User: The target is the cysteine-rich protein YhjQ: MAHEQHQQLLKTLHECMEACNHCFDACLEEEDVKMMAECIRLDRECADMCAYLEQAITRNSPFVKELAGVCAAICEACGNECQKHNHVHCQKCAEACFECAMACKAAA

The starting binder is a nanobody: QLQLVESGGGLVQAGGSMRLSCAASGTVFLFMVGWHRQAPGKQRELVAKIYGEYPYYDDSVKGRFTISRDNTKNTVYLQMNSLKVEDTAVYYCAAELSRYSDTTYWGQGTQVTVSS

The two are predicted to dock like this:
Amino acid sequence: MAHEQHQQLLKTLHECMEACNHCFDACLEEEDVKMMAECIRLDRECADMCAYLEQAITRNSPFVKELAGVCAAICEACGNECQKHNHVHCQKCAEACFECAMACKAAA
Amino acid sequence: QLQLVESGGGLVQAGGSMRLSCAASGTVFLFMVGWHRQAPGKQRELVAKIYGEYPYYDDSVKGRFTISRDNTKNTVYLQMNSLKVEDTAVYYCAAELSRYSDTTYWGQGTQVTVSS
């Protein structure tokens, strides 16, 4: 796909990576860190995947469709986990993850 | 402005089923739509919401309620099965137009009464 066709997806991926990294860090500051453990794991997975897909798109990787499919699945898992928690950083992360999952599915 | 109109409420026996509908005006994309409920003397609480195709359910209704949307009709549904007396409340449809929106649009509500 042309770079211009991916500009909105790139923006969405970047924002999701930022939201997941922010949520990751904020979860480590919560009093009950063990309660946040799955959110922390998925935040890490999701942020890394979003960053990788952004790089793959900008390099015109022949695997963007396959990577987008994996990214969508990871974003779905992260969004579903984060929305279980009432913390603002979790809710914002879940919203970013769901928007990103939908965008990645359209690219897959 | 966006208008939300709920329908489908009423009286139902415990163990029964009911389907609520929420029709949104116009052709506006709804980023998040959901259902809240308010029992007498209690605060309004989230029942279910859906971001695009990703639903979320409060633990009290999980497995019994299903949220869905039909974007061609700009309508959101709440299928309520295995109803309990404690599900009695006014049910409100809510929507947000984007992740960045700080505005929530609410319907007027529809009464659901579950009798034992």
């Amino acid at each position: 796909m042309a770079h211009e066709q991916h500009q909105q997806l790139l923006k969405t991926l970047h924002e999701c990576m930022e939201a997941c990294n922010h949520c990751f860090d904020a979860c480590l500051e919560e009093e009950d860190v063990k309660m946040m453990a799955e959110c922390i794991r998925l935040d890490r997975e999701c942020a890394d995947m979003c960053a990788y897909l952004e790089q793959a798109i900008t390099r015109n990787s022949p695997f963007v469709k396959e990577l987008a499919g994996v990214c969508a699945a990871i974003c779905e898992a992260c969004g579903n986990e984060c929305q279980k928690h009432n913390h603002v950083h979790c809710q914002k992360c879940a919203e970013a993850c769901f928007e990103c999952a939908m965008a990645c599915k359209a690219a897959a | 402005q966006l208008q939300l109109v709920e329908s489908g409420g009423g009286l139902v026996q415990a163990g029964g089923s009911m389907r609520l509908s929420c029709a949104a005006s116009g052709t506006v994309f709804l980023f998040m739509v959901g259902w809240h409920r308010q029992a007498p003397g209690k605060q309004r609480e989230l029942v279910a919401k859906i971001y695009g195709e990703y639903p979320y359910y409060d633990d009290s209704v999980k497995g019994r309620f299903t949220i869905s949307r039909d974007n061609t009709k700009n309508t959101v549904y709440l299928q309520m099965n295995s109803l309990k007396v404690e599900d009695t409340a006014v049910y409100y449809c809510a929507a947000e137009l984007s992740r960045y929106s700080d505005t929530t649009y609410w319907g007027q509500g529809t009464q659901v009464t579950v009798s034992s």

How does it sit on the target?

Model: It has no reliably predicted position there. All the structures and binding outcomes discussed here come from computation, and none is an experimental measurement. Residues are numbered sequentially along each chain, without an antibody numbering scheme.

User: What does Y51R do in the binder's CDR2 loop?

Model: Predicted binding is weaker. An aromatic side chain gives way to a flexible, positively charged one, but neither version docks convincingly, so contacts cannot explain the difference. The starting design remains the parent sequence, meaning the best so far, on which each new design is built and against which it is judged.

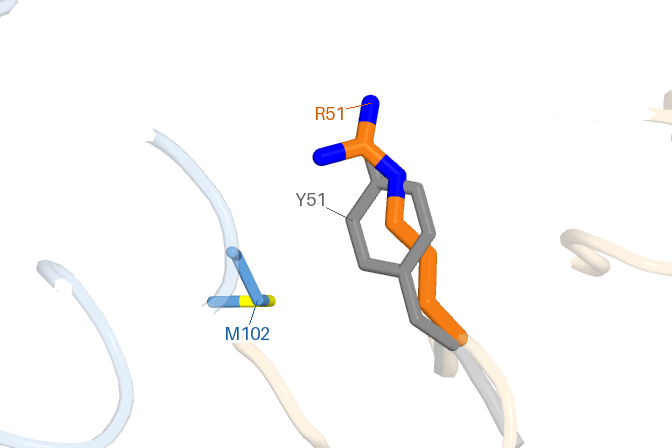
Y51R near target M102, with the old binder laid onto the new pose, the old side chain in gray, the new one in orange and the target residue in blue. The close-ups each come from a single predicted structure, whose polar contacts are dashed; the text goes by what most predictions agree on, which may be fewer bonds.

User: What about G52Y, next door?

Model: Predicted affinity is far higher. The nanobody now takes up a defined position, with Y52 lying against F98, E99 and M102 on a target helix. Glycine has no side chain to offer, whereas a tyrosine ring can cover the nonpolar phenylalanine and methionine, which probably anchors the loop. G52Y enters the parent sequence.

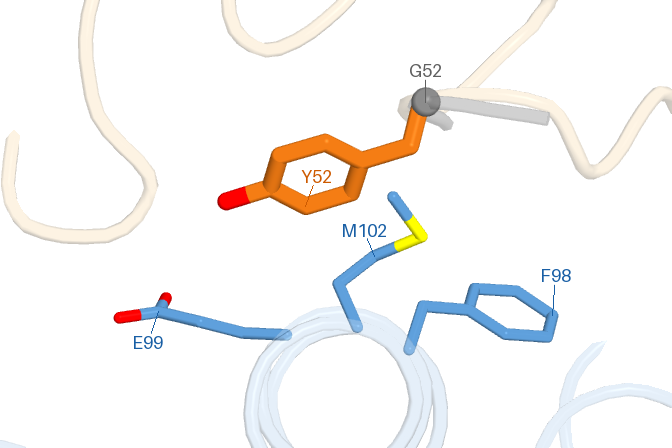
G52Y with target F98, E99 and M102.

User: With Y52 in place, how does Y51I fare?

Model: It gives stronger predicted binding. The binder's Y51 touches target E95 and F98 and hydrogen-bonds to E95, while I51 keeps only the F98 contact. The lost bond does not account for a gain, but a compact hydrophobic side chain may fit better beside F98. The change is carried forward.

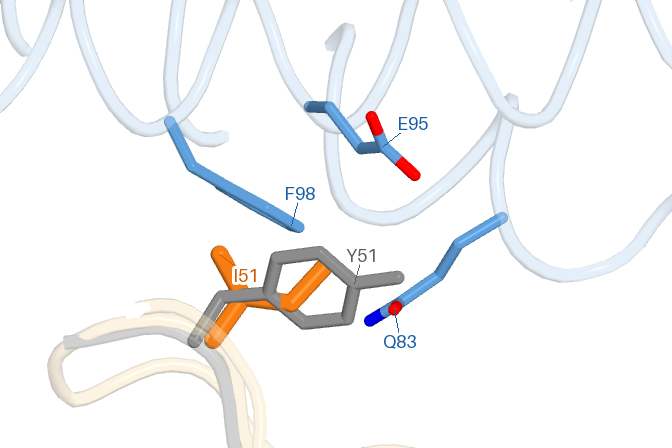
Y51I with target Q83, E95 and F98.

User: And Y52D?

Model: Predicted binding is much weaker. The ring that covers target F98, E99 and M102 is gone, and the nanobody no longer settles in a definite place. Aspartate is probably too small and polar for this patch, and its charge may be repelled by E99. The parent sequence keeps Y52.

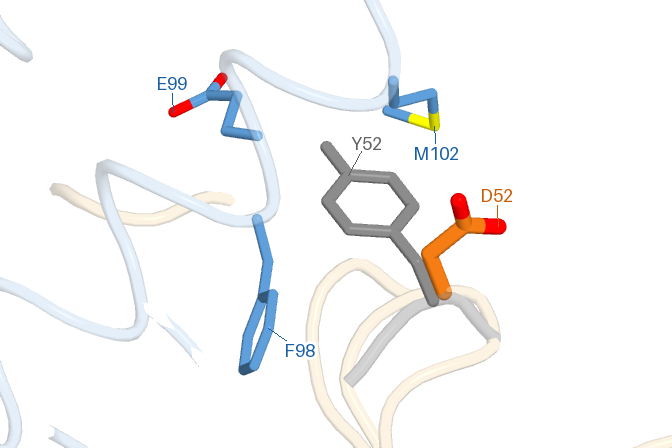
Y52D with target F98, E99 and M102.

User: Moving to CDR1, what happens with F31Y?

Model: This design has far lower predicted affinity. The binder's F31 rests against target E95, whereas tyrosine only grazes it. The sole chemical difference is a hydroxyl, so the site may lack room for that group or a partner to make up for the water it sheds. F31 stays.

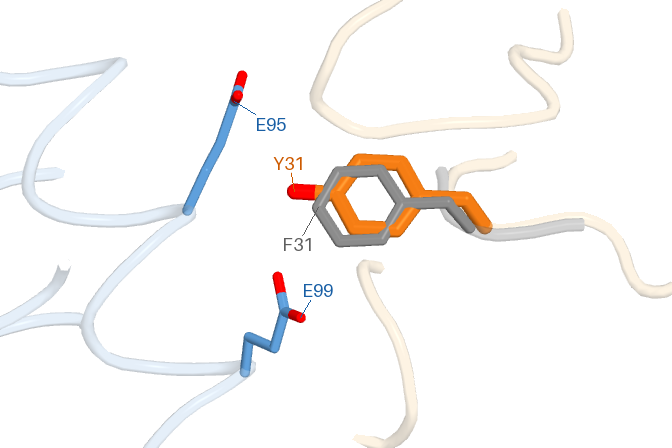
F31Y with target E95 and E99.

User: How does F31N compare with the parent sequence?

Model: Its predicted binding is much weaker. N31 makes no lasting contact with the target, and although binder I51 now meets target E95 and binder Y56 meets target K84, these gains do not compensate. A short, polar amide seems a poor substitute for the nonpolar ring, and the change is dropped.

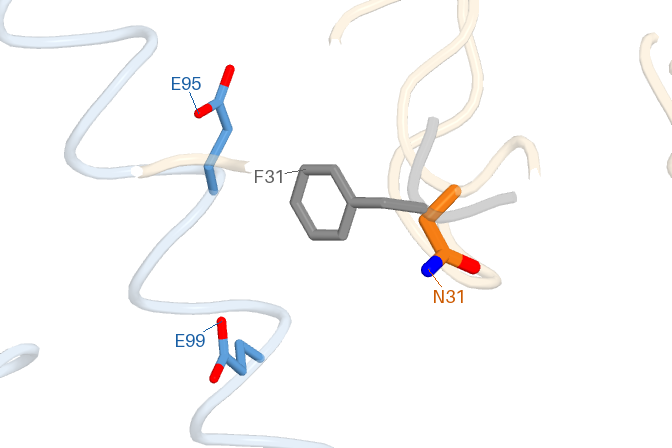
F31N with target E95 and E99.

User: What does Y100Q do in CDR3?

Model: Predicted affinity is about the same. The binder's Y100 leans on target E15 and hydrogen-bonds to it, while glutamine only brushes target E15 and E99. Since giving up those tyrosine contacts costs so little, they probably contribute little overall. The parent sequence is unchanged.

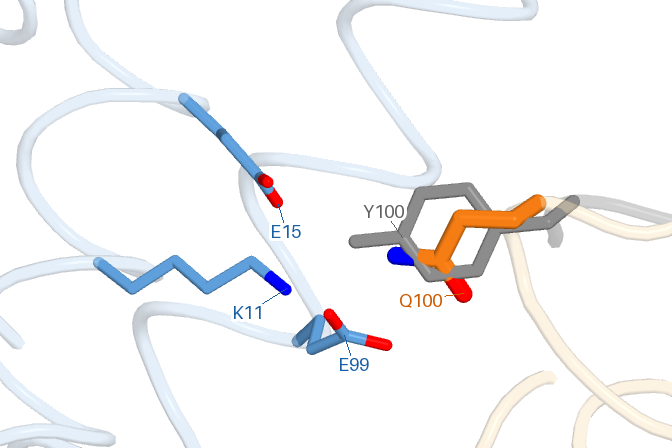
Y100Q with target K11, E15 and E99.

User: And P55H, back in CDR2?

Model: Predicted binding becomes far weaker. The backbone of binder P55 hydrogen-bonds to target Q83, but with histidine there is hardly any contact. Proline restricts the backbone's shape, so it likely holds the loop in position for that bond. P55 is retained.

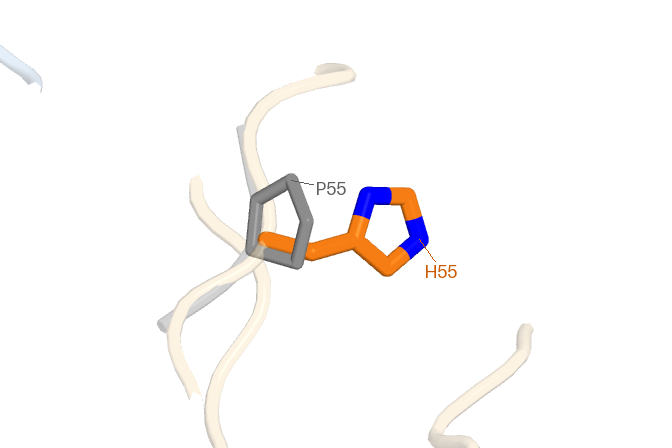
P55H, with no target residue close enough to be drawn.

User: What comes of K49Q?

Model: Lower predicted affinity. The binder's K49 hydrogen-bonds to target Q91, and glutamine bonds to target Q83 instead. One hydrogen bond need not be worth another, and lysine's reach or its positive charge near an acidic surface may matter. K49 stays in the parent sequence.

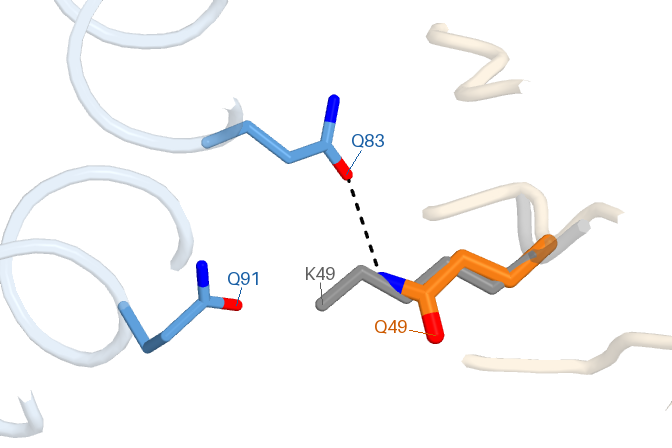
K49Q with target Q83 and Q91.

User: What if two changes come together, as in F31P/Y100H?

Model: The pair weakens predicted binding. Binder P31 loses the phenylalanine's hold on target E95, and H100 only skims target E15, without the tyrosine's hydrogen bond. Elsewhere, binder I51 and Y56 gain contacts with target E95 and K84 respectively, and binder E96 forms a salt bridge with target K92. The earlier changes at position 31 make proline a suspect, but this design cannot separate the two effects. The pair is set aside.

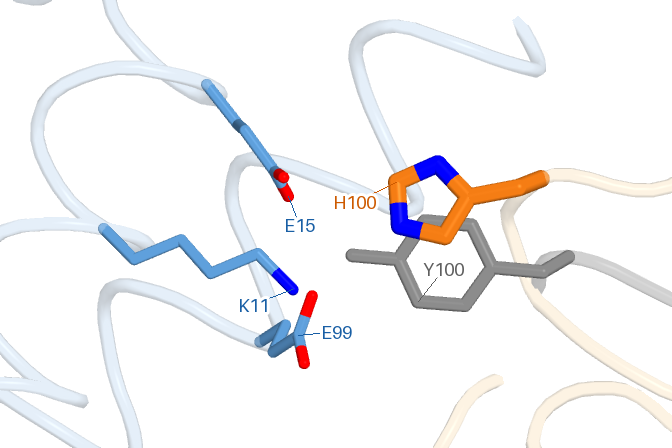
The Y100H change with target K11, E15 and E99.

User: How about F31Y/Y52N?

Model: Predicted affinity is far lower. The parent's F31 contacts target E95 and its Y52 covers target F98, E99 and M102, but this design has no dependable placement at all. F31Y is already very costly alone, and removing the ring at 52 plausibly adds to the damage. Neither change is kept.

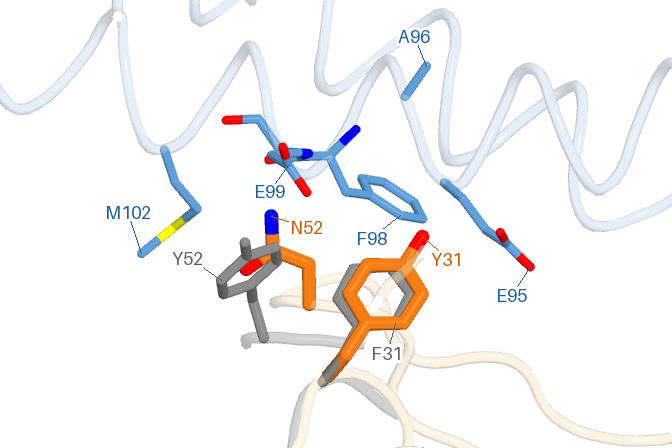
F31Y/Y52N laid onto the earlier design's pose, with target E95, A96, F98, E99 and M102.

User: What about F31L?

Model: Predicted binding is essentially unchanged. Leucine sits against target E95 as phenylalanine does. Binder K49 gains a hydrogen bond to the backbone of target Q83, and I51 and Y56 pick up target E95 and K84, while binder E53 and Y54 lose their salt bridge and hydrogen bond to target K105. Position 31 appears to need a sizeable nonpolar side chain, though not necessarily a ring. With no clear gain, F31 stays.

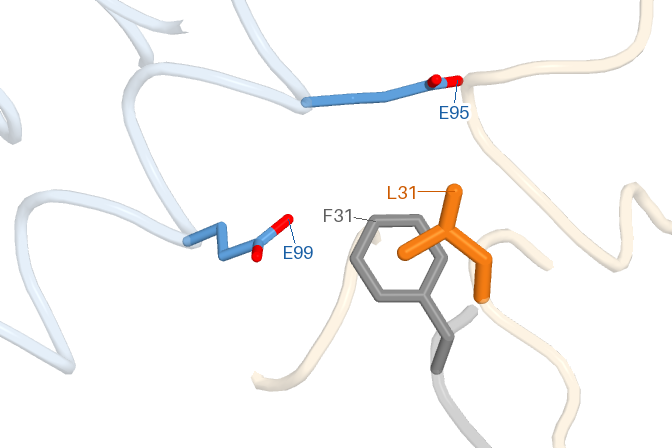
F31L with target E95 and E99.

User: And the combination Y56W/Y100H?

Model: Together they raise predicted affinity. Binder W56 lies against target Q83, as Y56 does, and H100 keeps the hydrogen bond to target E15 without the tyrosine's packing. Tryptophan's broader ring may cover Q83 better, but neither change appears alone, so the credit belongs to the pair. Both join the parent sequence.

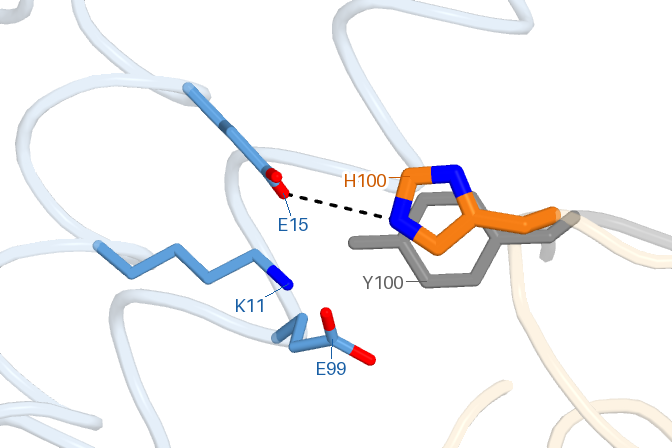
The Y100H change beside target K11, E15 and E99.

User: What does R99Y do in the binder's CDR3?

Model: It makes predicted binding far weaker. The binder's R99 forms salt bridges with target E15 and E99 while lying along target E95 and A96. Tyrosine still contacts E95 and A96, and E99 too, but cannot form salt bridges. That suggests the positive charge is what matters between these glutamates, and R99 is kept.

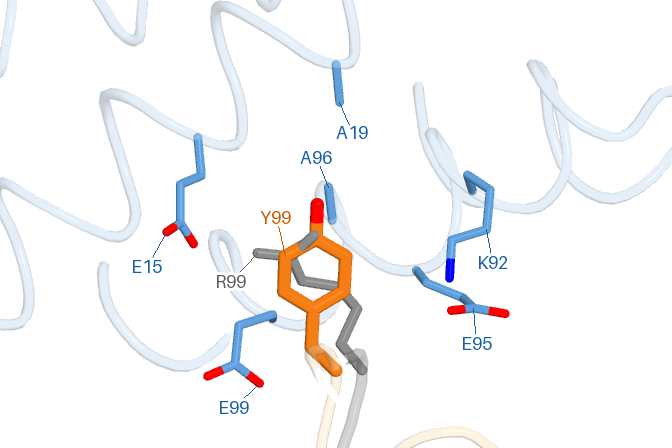
R99Y with target E15, A19, K92, E95, A96 and E99.

User: How does Y54F turn out?

Model: Predicted affinity holds roughly level. Removing the binder's hydroxyl removes hydrogen bonds to target E76 and K105, yet the ring still nestles against target E76, F98, A101 and M102. Those bonds may add little because water can satisfy the same groups. The parent sequence retains Y54.

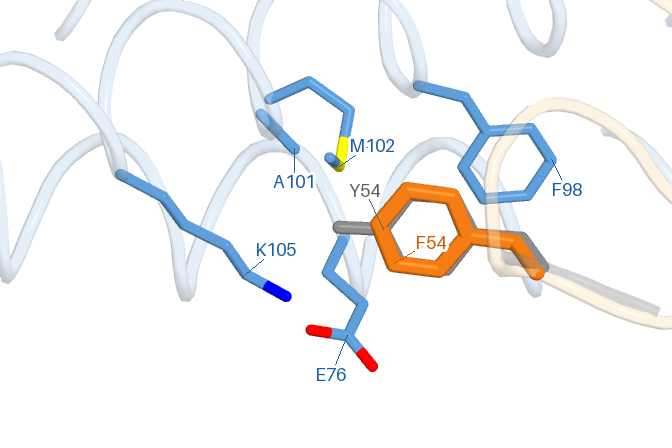
Y54F with target E76, F98, A101, M102 and K105.

User: What about reversing a CDR3 charge with E96R?

Model: Predicted binding is stronger. The binder's E96 has no consistent partner on the target, whereas arginine forms a salt bridge with target E95. Binder M32 also gains contact with E95, and binder R99 settles against target E99. The new arginine comes close to the positive target K92, but the gains apparently outweigh that repulsion. E96R is carried forward.

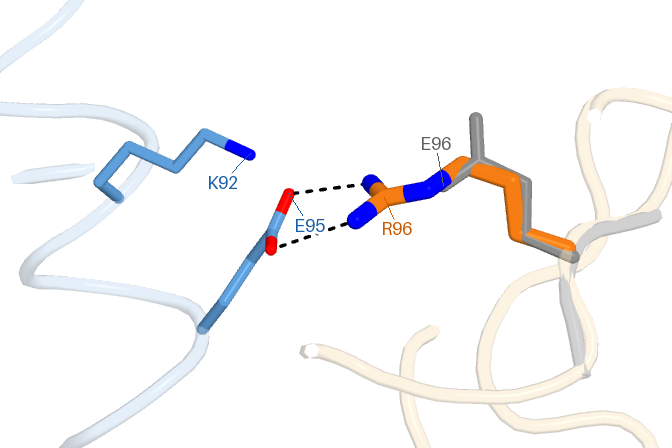
E96R with target K92 and E95.

User: And Y54L?

Model: Predicted affinity is much lower. Leucine still reaches target E76 and F98, but loses M102 and the hydrogen bonds to E76 and K105. The neighbouring binder E53 also loses its M102 contact and its salt bridge to K105, though it escapes the like charge of E76. Since phenylalanine is tolerated without the hydrogen bonds, the broad, flat ring is probably the important feature. Y54 stays.

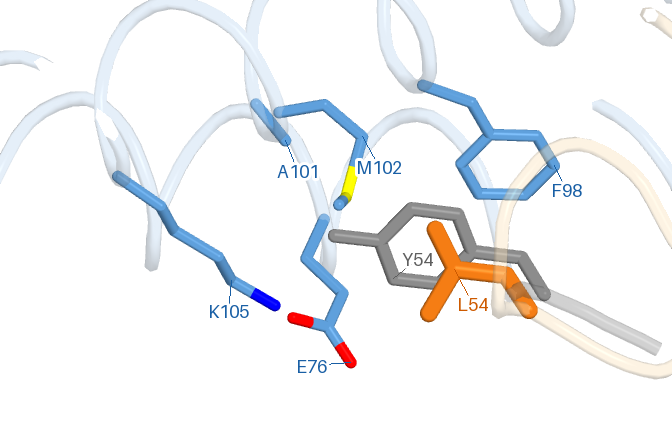
Y54L with target E76, F98, A101, M102 and K105.

User: What happens with Y52Q?

Model: The design shows weaker predicted binding. In this parent sequence, Y52 covers target F98, E99 and M102 and also hydrogen-bonds to E99. Glutamine stays against E99 and M102 but gives up F98 and the bond. Binder F31 gains packing against target E99 while binder R99 loses it, and binder E53 parts from target K105 and E76. Glutamine's length may preserve part of the tyrosine's role, but covering F98 seems to call for the ring, so Y52 remains.

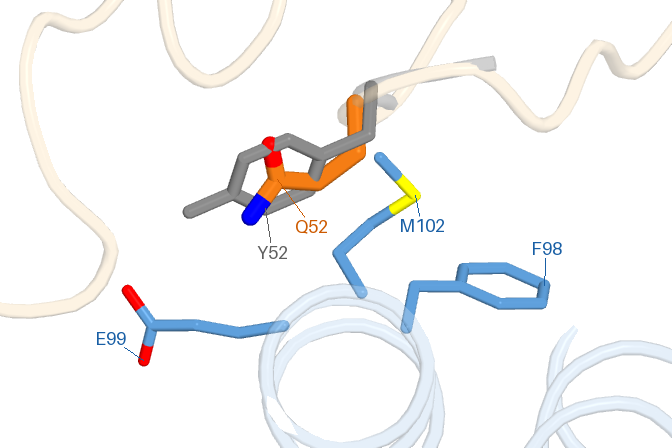
Y52Q with target F98, E99 and M102.

User: Which design is best overall?

Model: The one carrying Y51I/G52Y/Y56W/E96R/Y100H, which has a confidently modelled interface and far stronger predicted binding than the start. Its sequence is: QLQLVESGGGLVQAGGSMRLSCAASGTVFLFMVGWHRQAPGKQRELVAKIIYEYPWYDDSVKGRFTISRDNTKNTVYLQMNSLKVEDTAVYYCAARLSRHSDTTYWGQGTQVTVSS

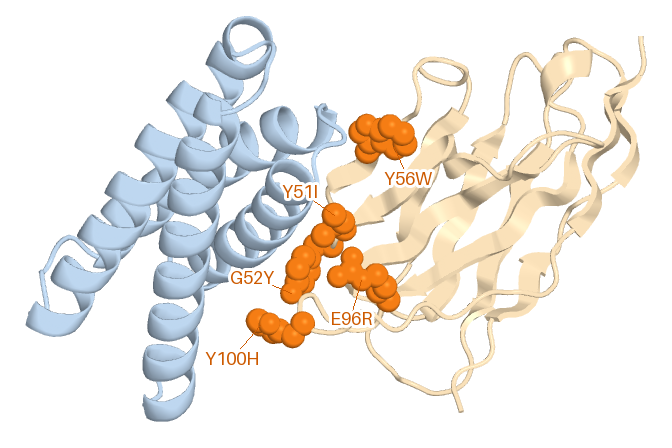
The whole final complex, with the target in pale blue, the binder in pale orange and the side chains that differ from the start as orange spheres.

User: So what does this target want from a binder?

Model: The predictions favor aromatic rings at binder positions 52 and 54 over the target's helical F98 and M102 patch: tyrosine at 52, and tyrosine or phenylalanine at 54, with isoleucine alongside at 51. They also favor arginines at binder positions 96 and 99, the first pairing with target E95 and the second with target E15 and E99.

Around that core, they favor phenylalanine or leucine at 31 against target E95, lysine at 49 for target Q91, and proline at 55 for the backbone bond to target Q83. Binder W56 and H100 are favored as a pair, though position 100 appears tolerant.

The changes to avoid, by these predictions, are those that remove the ring at 52 or 54, put a polar group at 31, trade away the positive charge at 49 or 99, or swap the proline at 55 for histidine.